The binder covers a mostly helical surface of the phage gp6-like head-tail connector protein from Macrococcus. Acidic side chains cluster at one end of this patch, serines and a glutamine occupy the middle, and leucines and an isoleucine offer nonpolar contacts along its length. The binder is a 119-residue nanobody (VHH). All structures and binding effects described here are computed, not measured.

Target sequence: MELEKVKTWLKIDGPDFDDEILDLISEAQSELLLSGVPNVEETDPAYPLYRKALKYIITRDFESRGMEDVEDKTLTSLVLKLKASVGS

Starting binder: EVQLQESGGGLVQAGGSLRLSCAASGRPISDYAMGWFRQAPGKEREFVAEIGRSGRRTYYADSVKGRFTISRDNAKNTVYLQMNSLKPEDTAVYYCAAFDYDLVSWDYWGQGTQVTVSS

In silico complex, binder last:
């Protein structure tokens, strides 16, 4: 997921948050791995949902900087759908 | 591209400590988020720990949080995993990995180092 695409999603101009955004990209993929969702290739029918989950996590974490751990029912729902789609 | 080589594994008693090293060559690790994964026999490879490019952010699996510490030394092109309070459940082959931001995946892997924790 290209840094500039994520910056467009977050409405960020300039380089001030580049390192943080790069860290959020890798952490989002890692959070999905920990939730039981493997990497999903672009050719997989589940890829649109996988990309949606990555975007959600990155946006949540960028906007919630410094917040405590909170149960995330939206992510839980996305993870369950992904596991049904990719875990055959 | 980047080549990774783990070392420091071995046999240790429960409650003990080990420090794993991951030496990189070909590319500077400053270009990558770096991570550690592990794979126990008959199980899938699982995420253990990650450190961001700058070293300012770390992320851990719940099962190792508080016991394991990932760190990086960009000048030595090396990543470390300090493992304390080891449990038999930590027995696995440990892999170092580097993250590819274009593919949004952990694409570069070492050969692994065995960690065995006896009760």
């Amino acid at each position: 997921m290209e840094l500039e695409k994520v910056k467009t999603w977050l409405k960020i101009d300039g380089p001030d948050f580049d390192d943080e955004i790069l860290d959020l990209i890798s952490e989002a993929q890692s959070e999905l791995l920990l939730s039981g969702v493997p990497n999903v290739e672009e050719t997989d029918p589940a890829y649109p949902l996988y990309r949606k989950a990555l975007k959600y996590i990155i946006t949540r974490d960028f906007e919630s900087r410094g917040m405590e751990d909170v149960e995330d029912k939206t992510l839980t729902s996305l993870v369950l759908k992904l596991k049904a789609s990719v875990g055959s | 591209e980047v080549q990774l080589q783990e070392s420091g594994g071995g046999l240790v008693q429960a409650g003990g400590s080990l420090r794993l090293s991951c030496a990189a060559s070909g590319r500077p690790i400053s270009d990558y988020a770096m991570g550690w994964f592990r794979q126990a026999p008959g199980k899938e490879r699982e995420f253990v720990a990650e450190i961001g490019r700058s070293g300012r952010r770390t992320y851990y699996a719940d099962s190792v949080k508080g016991r394991f510490t990932i760190s990086r030394d960009n000048a030595k092109n090396t990543v470390y995993l300090q493992m304390n309070s080891l449990k038999p459940e930590d027995t696995a082959v440990y892999y170092c990995a580097a993250f590819d931001y274009d593919l949004v995946s952990w694409d570069y892997w070492g050969q692994g180092t065995q960690v065995t924790v006896s009760s």

Numbering runs sequentially along each chain, without an antibody scheme. The binder's CDR2 and CDR3 loops make most of the starting contacts, while its framework residues F37 and F47 cover target S30, L33 and L34. Each variant is built on, and compared with, the best design so far, called the parent.

## Variant 1: E50L

Binder E50, in CDR2, hydrogen-bonds to target S26 and S30 and rests against S26 and E27. If E50L is engineered into this binder, the target is predicted to find it an essentially unchanged partner. Leucine touches only E27, and binder R53 loses its salt bridge to target D19. The lost bonds may be offset by no longer burying a carboxylate near an acidic surface. The parent keeps E50.

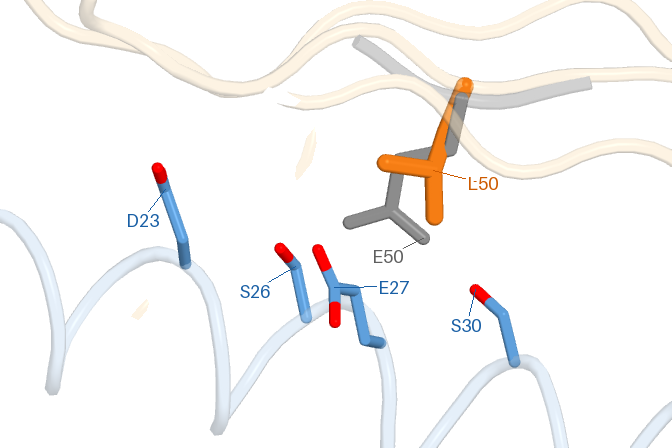
E50L beside target D23, S26, E27 and S30, with the old side chain gray, the new one orange and target residues blue. These views use one predicted model apiece and draw its polar contacts as dashes; the text follows the consensus of the predictions, so the two can differ.

## Variant 2: W106A

In CDR3, W106 donates a hydrogen bond to target S30. If the binder is given W106A, it is expected to bind far worse. No reliable pose emerges, so new contacts cannot be assigned. Alanine removes both the indole NH and the broad ring, either of which may help seat the loop.

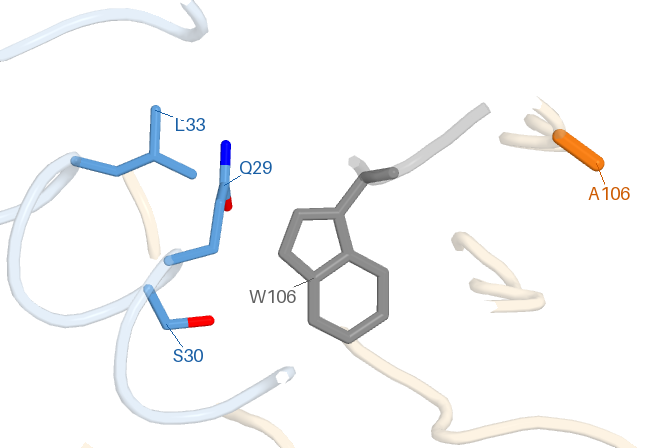
W106A overlaid on the parent's pose, near target Q29, S30 and L33.

## Variant 3: V104T

V104, also in CDR3, lies against target Q29. V104T likely disfavors complex formation by a wide margin, and the binder's placement becomes uncertain. Threonine is about the size of valine but trades a methyl for a hydroxyl, which suggests that nonpolar character matters here.

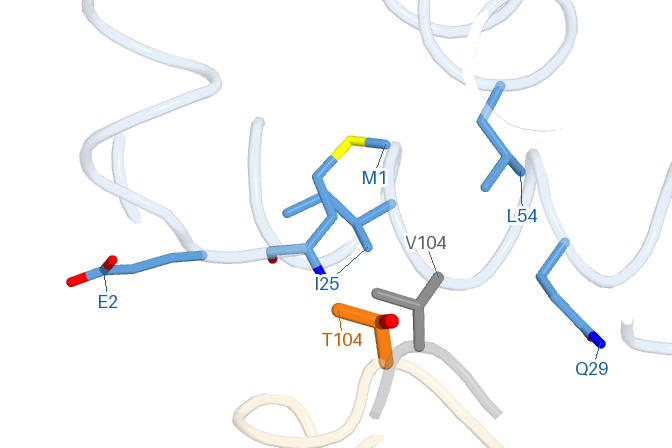
V104T superimposed on the parent's pose, with target M1, E2, I25, Q29 and L54.

## Variant 4: E50Y and F99L

Binder E50 bonds to target S26 and S30, while F99 in CDR3 covers target I25, S26 and Q29. Our calculations indicate that E50Y with F99L strongly disfavors complex formation. They yield no dependable structure. Tyrosine may crowd the serines, or leucine may fail to replace the flat ring, but the two effects cannot be separated.

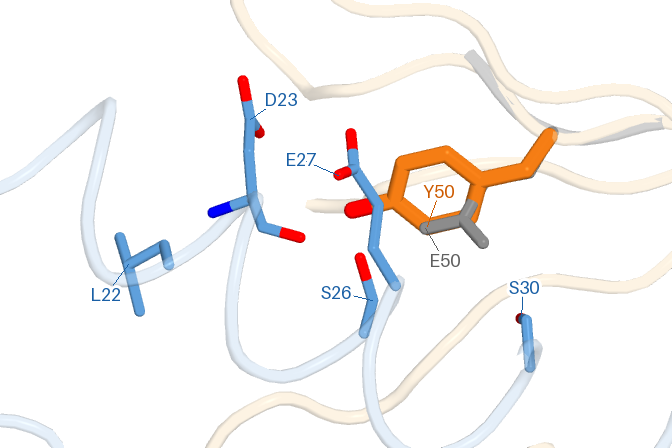
E50Y placed on the parent's pose, with target L22, D23, S26, E27 and S30.

## Variant 5: G52R and R56Q

In CDR2, G52 just grazes target D23, and R56 grazes D19. With G52R and R56Q engineered in, the target is predicted to find the binder a much looser partner. No convincing pose is found. Although arginine suits an acidic patch in principle, its long side chain may not fit at position 52, and losing the charge at 56 could also contribute.

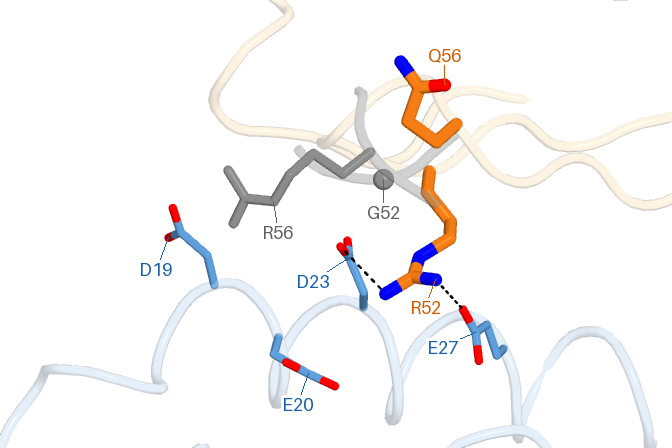
G52R and R56Q near target D19, E20, D23 and E27.

## Variant 6: S54T and V104L

S54 in CDR2 makes marginal contact with target D23, and binder V104 meets target Q29. Given S54T and V104L, the binder is expected to bind much more weakly. Its position on the target is unresolved. Together with V104T, this hints that position 104 is sensitive to shape as well as polarity, though V104L is not tested alone.

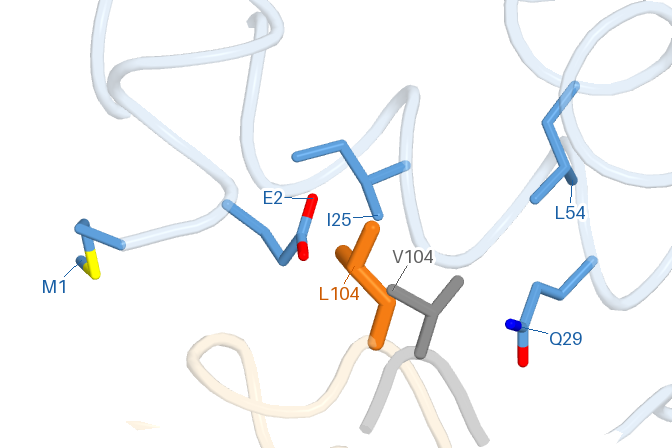
V104L among target M1, E2, I25, Q29 and L54.

## Variant 7: S54R and Y59W

Binder S54 only brushes target D23, whereas Y59, further along CDR2, lies across target S30, E31 and L34. S54R with Y59W likely disfavors complex formation severely. Both mutations add bulk, so crowding is plausible, but there is no trustworthy pose to show where.

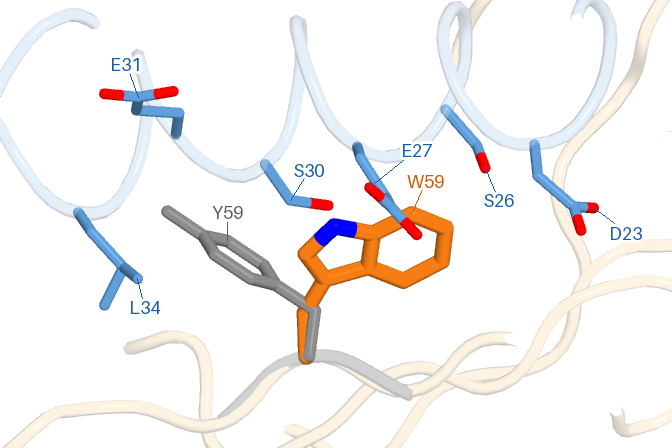
Y59W overlaid on the parent's pose, with target residues including E27, S30, E31 and L34.

## Variant 8: R57M

R57 in CDR2 leans on target D23 and forms a salt bridge with E27. Our calculations indicate that R57M disfavors complex formation. Methionine preserves the D23 contact but cannot pair with E27, so the positive charge appears to be what is missed.

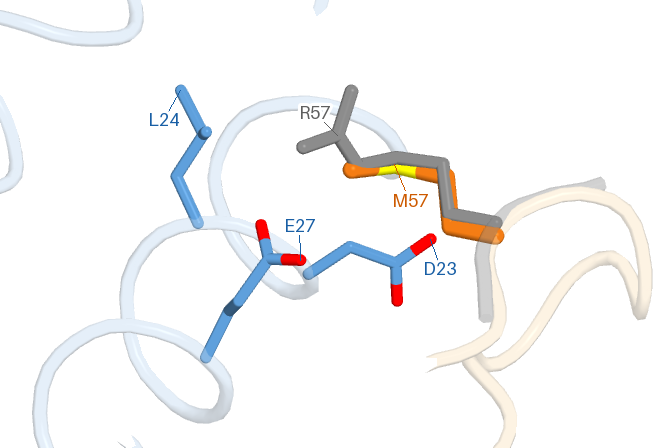
R57M beside target D23, L24 and E27.

## Variant 9: E50Q and Y101R

Binder E50 bonds to target S26 and S30, and Y101 in CDR3 touches target L22. If E50Q and Y101R are introduced, the target is expected to find the binder a looser partner. Q50 retains both hydrogen bonds, and R101 keeps the L22 contact while adding salt bridges to target D18 and D19.

Elsewhere, binder R53 shifts its packing from target L22 to D19, binder A61 reaches target L34, and V104 replaces F99 against target I25. Binder W106 loses its bond to target S30. These rearrangements may cost more than the new salt bridges return.

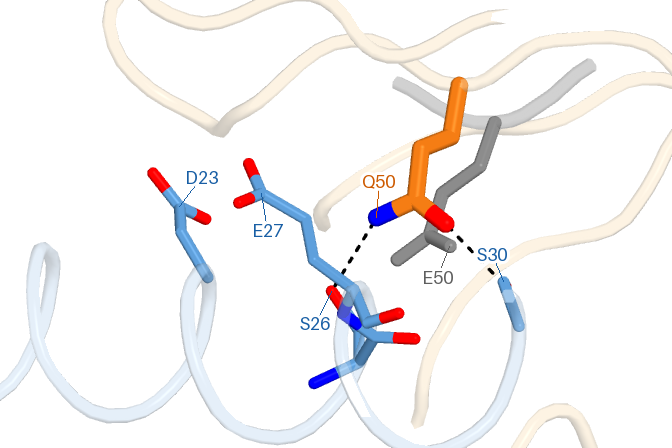
E50Q with target D23, S26, E27 and S30.

## Variant 10: S54T and S105G

Binder S54 skims target D23, and S105 in CDR3 skims target Q29 and N39. If the binder receives S54T and S105G, it is predicted to bind far worse. The model settles on no clear pose, and such light starting contacts do not explain the loss. Glycine might make CDR3 too flexible, but neither mutation is isolated.

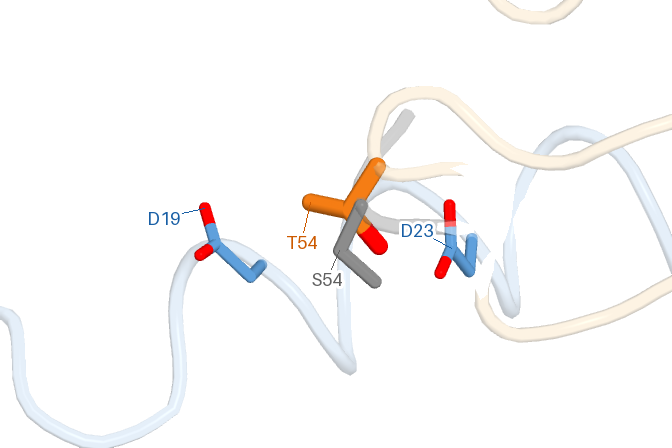
S54T next to target D19 and D23.

## Variant 11: W106Q

This mutation replaces the CDR3 tryptophan that bonds to target S30 with another hydrogen-bond donor. W106Q likely disfavors complex formation heavily, leaving no credible bound arrangement. Since glutamine, like alanine, is a poor substitute, the ring's size or rigidity probably matters beyond its hydrogen bond.

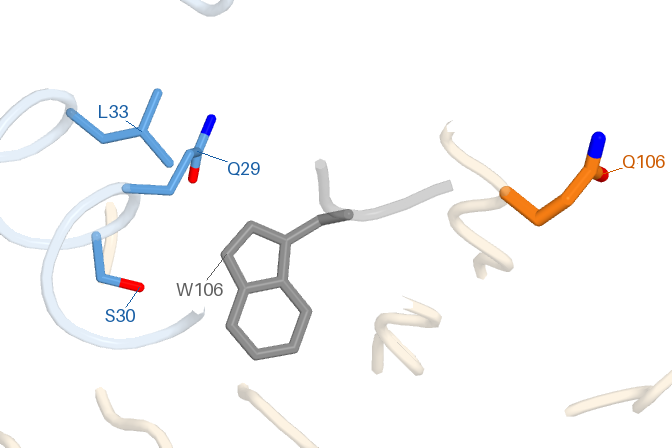
W106Q superimposed on the parent's pose, beside target Q29, S30 and L33.

## Variant 12: A33L

A33 in CDR1 sits just within reach of target S26. Our calculations indicate that A33L greatly disfavors complex formation. The binder cannot be placed reliably, perhaps because leucine needs more room than the helix and neighboring loops allow. The starting design is still the parent.

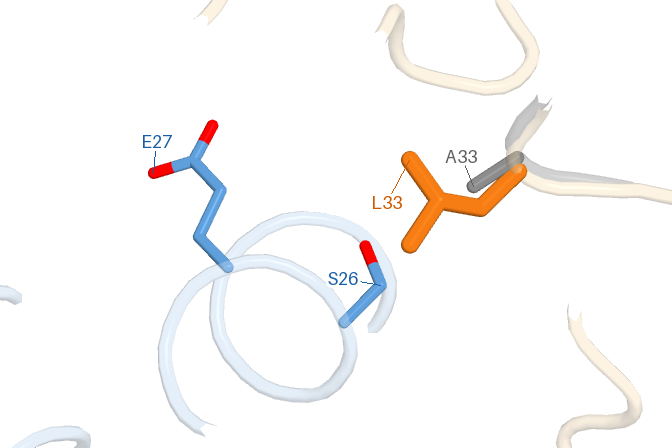
A33L laid over the parent's pose, near target S26 and E27.

## Variant 13: R53V

R53 in CDR2 forms a salt bridge with target D19, touches L22 and makes a backbone hydrogen bond to D23. With R53V built in, the target is predicted to find the binder a tighter partner. Valine gives up the salt bridge but packs against D19 and L22 and keeps the backbone bond. In this loop, a compact side chain may provide enough contact with less loss of freedom on binding. This variant becomes the parent.

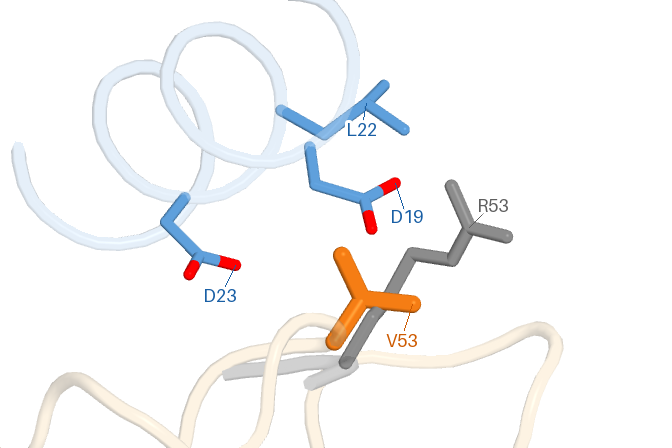
R53V with target D19, L22 and D23.

## Variant 14: G52S

Binder G52, next to the new valine, has only faint contact with target D23. Given G52S, the binder is expected to bind much worse. No well-defined complex is available to explain this. One possibility is that the hydroxyl is shielded from water without finding a good partner.

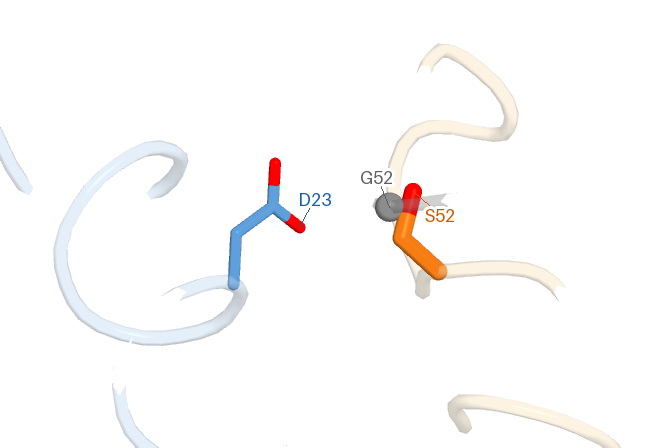
G52S beside target D23.

## Variant 15: S105D

Binder S105 lies at the fringe of target Q29 and N39. S105D likely leaves complex formation about the same. Aspartate hydrogen-bonds to both residues and packs against N39, but binder W106 loses its bond to target S30, so gains and losses may cancel. The mutation is not carried forward.

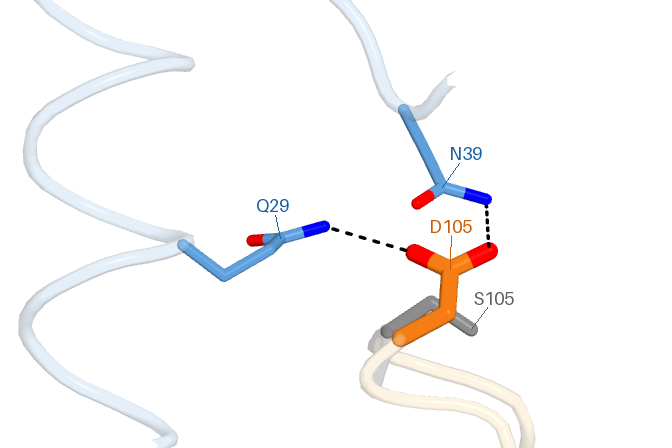
S105D with target Q29 and N39.

## Variant 16: G52V

Here the CDR2 glycine that grazes target D23 gains a branched, nonpolar side chain. Our calculations indicate that G52V favors complex formation. V52 nestles against target D23 and E27, and D23 gains a backbone hydrogen bond with binder S54 and salt bridges with binder R56 and R57. Binder E50, V53 and R57 lose packing against target E27, D19 and D23, respectively.

Valine may fill a small gap and organize the loop in a way that polar serine or long arginine cannot. The new parent carries G52V and R53V.

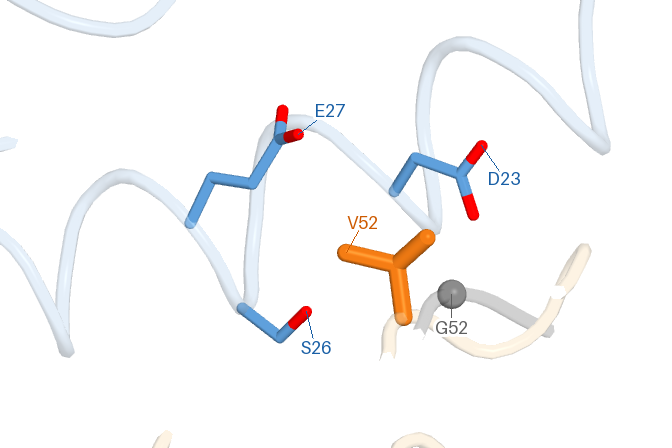
G52V near target D23, S26 and E27.

## Variant 17: V53R and S54T

Binder V53 now touches target L22 and keeps its backbone bond to D23, while binder S54 bonds to D23 through both backbone and side chain. If V53R and S54T are engineered in, the target is expected to find the binder a tighter partner. The restored arginine regains its salt bridge to target D19, and T54 keeps serine's bonds while adding packing against D19 and D23. Binder V104 reaches target I25, and R57 loses its bridge to target D23.

The best residue at position 53 may depend on its neighbors, although neither mutation can be credited separately. Both pass into the parent.

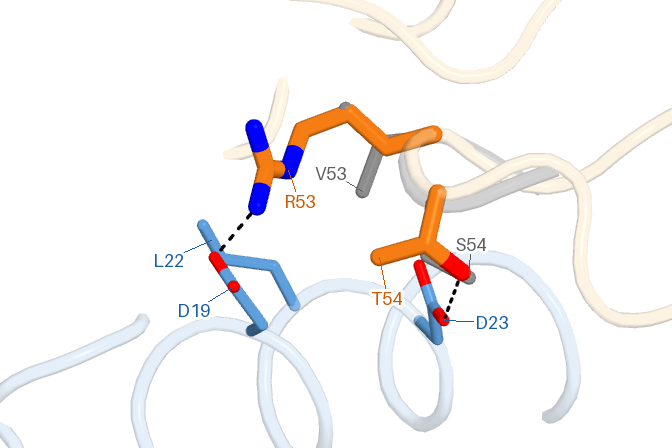
V53R and S54T with target D19, L22 and D23.

## Variant 18: R56T

In this parent, R56 of CDR2 forms a salt bridge with target E20. If the binder is given R56T, it is predicted to bind about as well as before. Threonine scarcely reaches target D23, but binder R57 regains a salt bridge to that residue, which may compensate. The parent keeps R56.

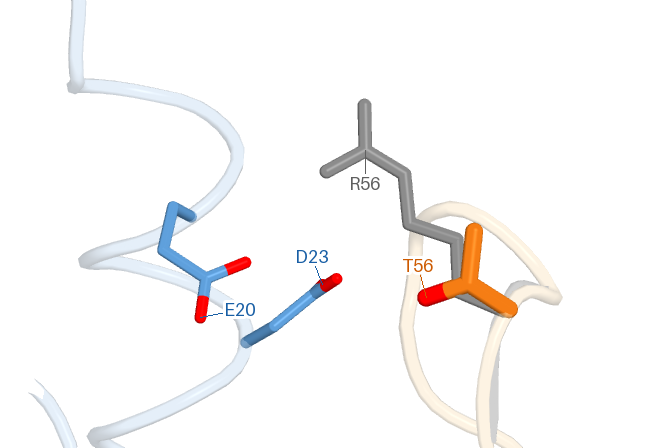
R56T near target E20 and D23.

## Variant 19: Y101L and W106L

In CDR3, Y101 now rests on target L22 and I25, and W106 hydrogen-bonds to target Q29. Y101L with W106L likely disfavors complex formation sharply, and no reliable pose remains. Losing the tryptophan could be enough, judging by its other replacements, so the effect of Y101L is unknown.

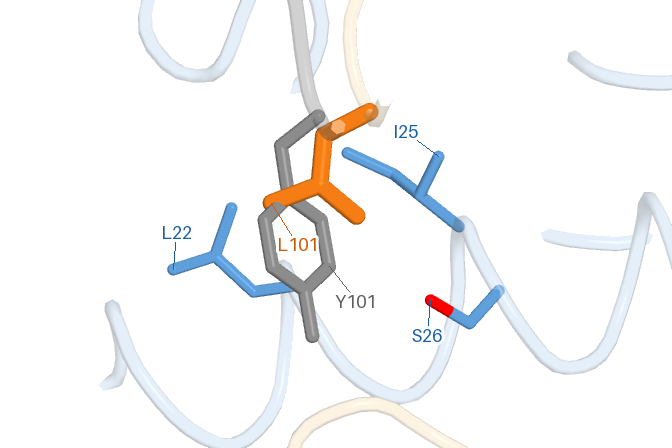
Y101L beside target L22, I25 and S26.

## What the target wants

The best design is variant 17, which is predicted to bind far better than the start. It differs only by G52V and S54T, since position 53 returns to arginine.

Final binder: EVQLQESGGGLVQAGGSLRLSCAASGRPISDYAMGWFRQAPGKEREFVAEIVRTGRRTYYADSVKGRFTISRDNAKNTVYLQMNSLKPEDTAVYYCAAFDYDLVSWDYWGQGTQVTVSS

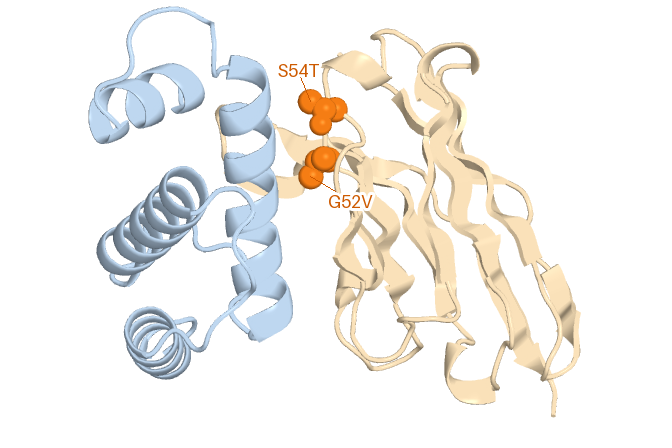
The final complex, with the target pale blue, the binder pale orange and the G52V and S54T side chains as orange spheres.

Against target D19, E20, D23 and E27, the predictions favor a CDR2 that combines close packing with positive charge: valine at 52, arginine at 57, and threonine at 54 paired with arginine at 53. Valine also serves at 53 in the starting loop, and positions 50 and 56 tolerate leucine and threonine, respectively.

Along target L22, I25, S26 and Q29, they favor keeping the nonpolar and aromatic residues of CDR3. Single mutations support V104 and W106, whereas F99 and Y101 are changed only in double mutants. Framework F37 and F47 cover target L33 and L34 but are untested.

The predictions argue against leucine at binder position 33, serine at 52, threonine at 104, and removing the charge at 57 or the ring at 106. Added salt bridges and hydrogen bonds need to be judged across the whole interface, because they can come at the expense of existing contacts.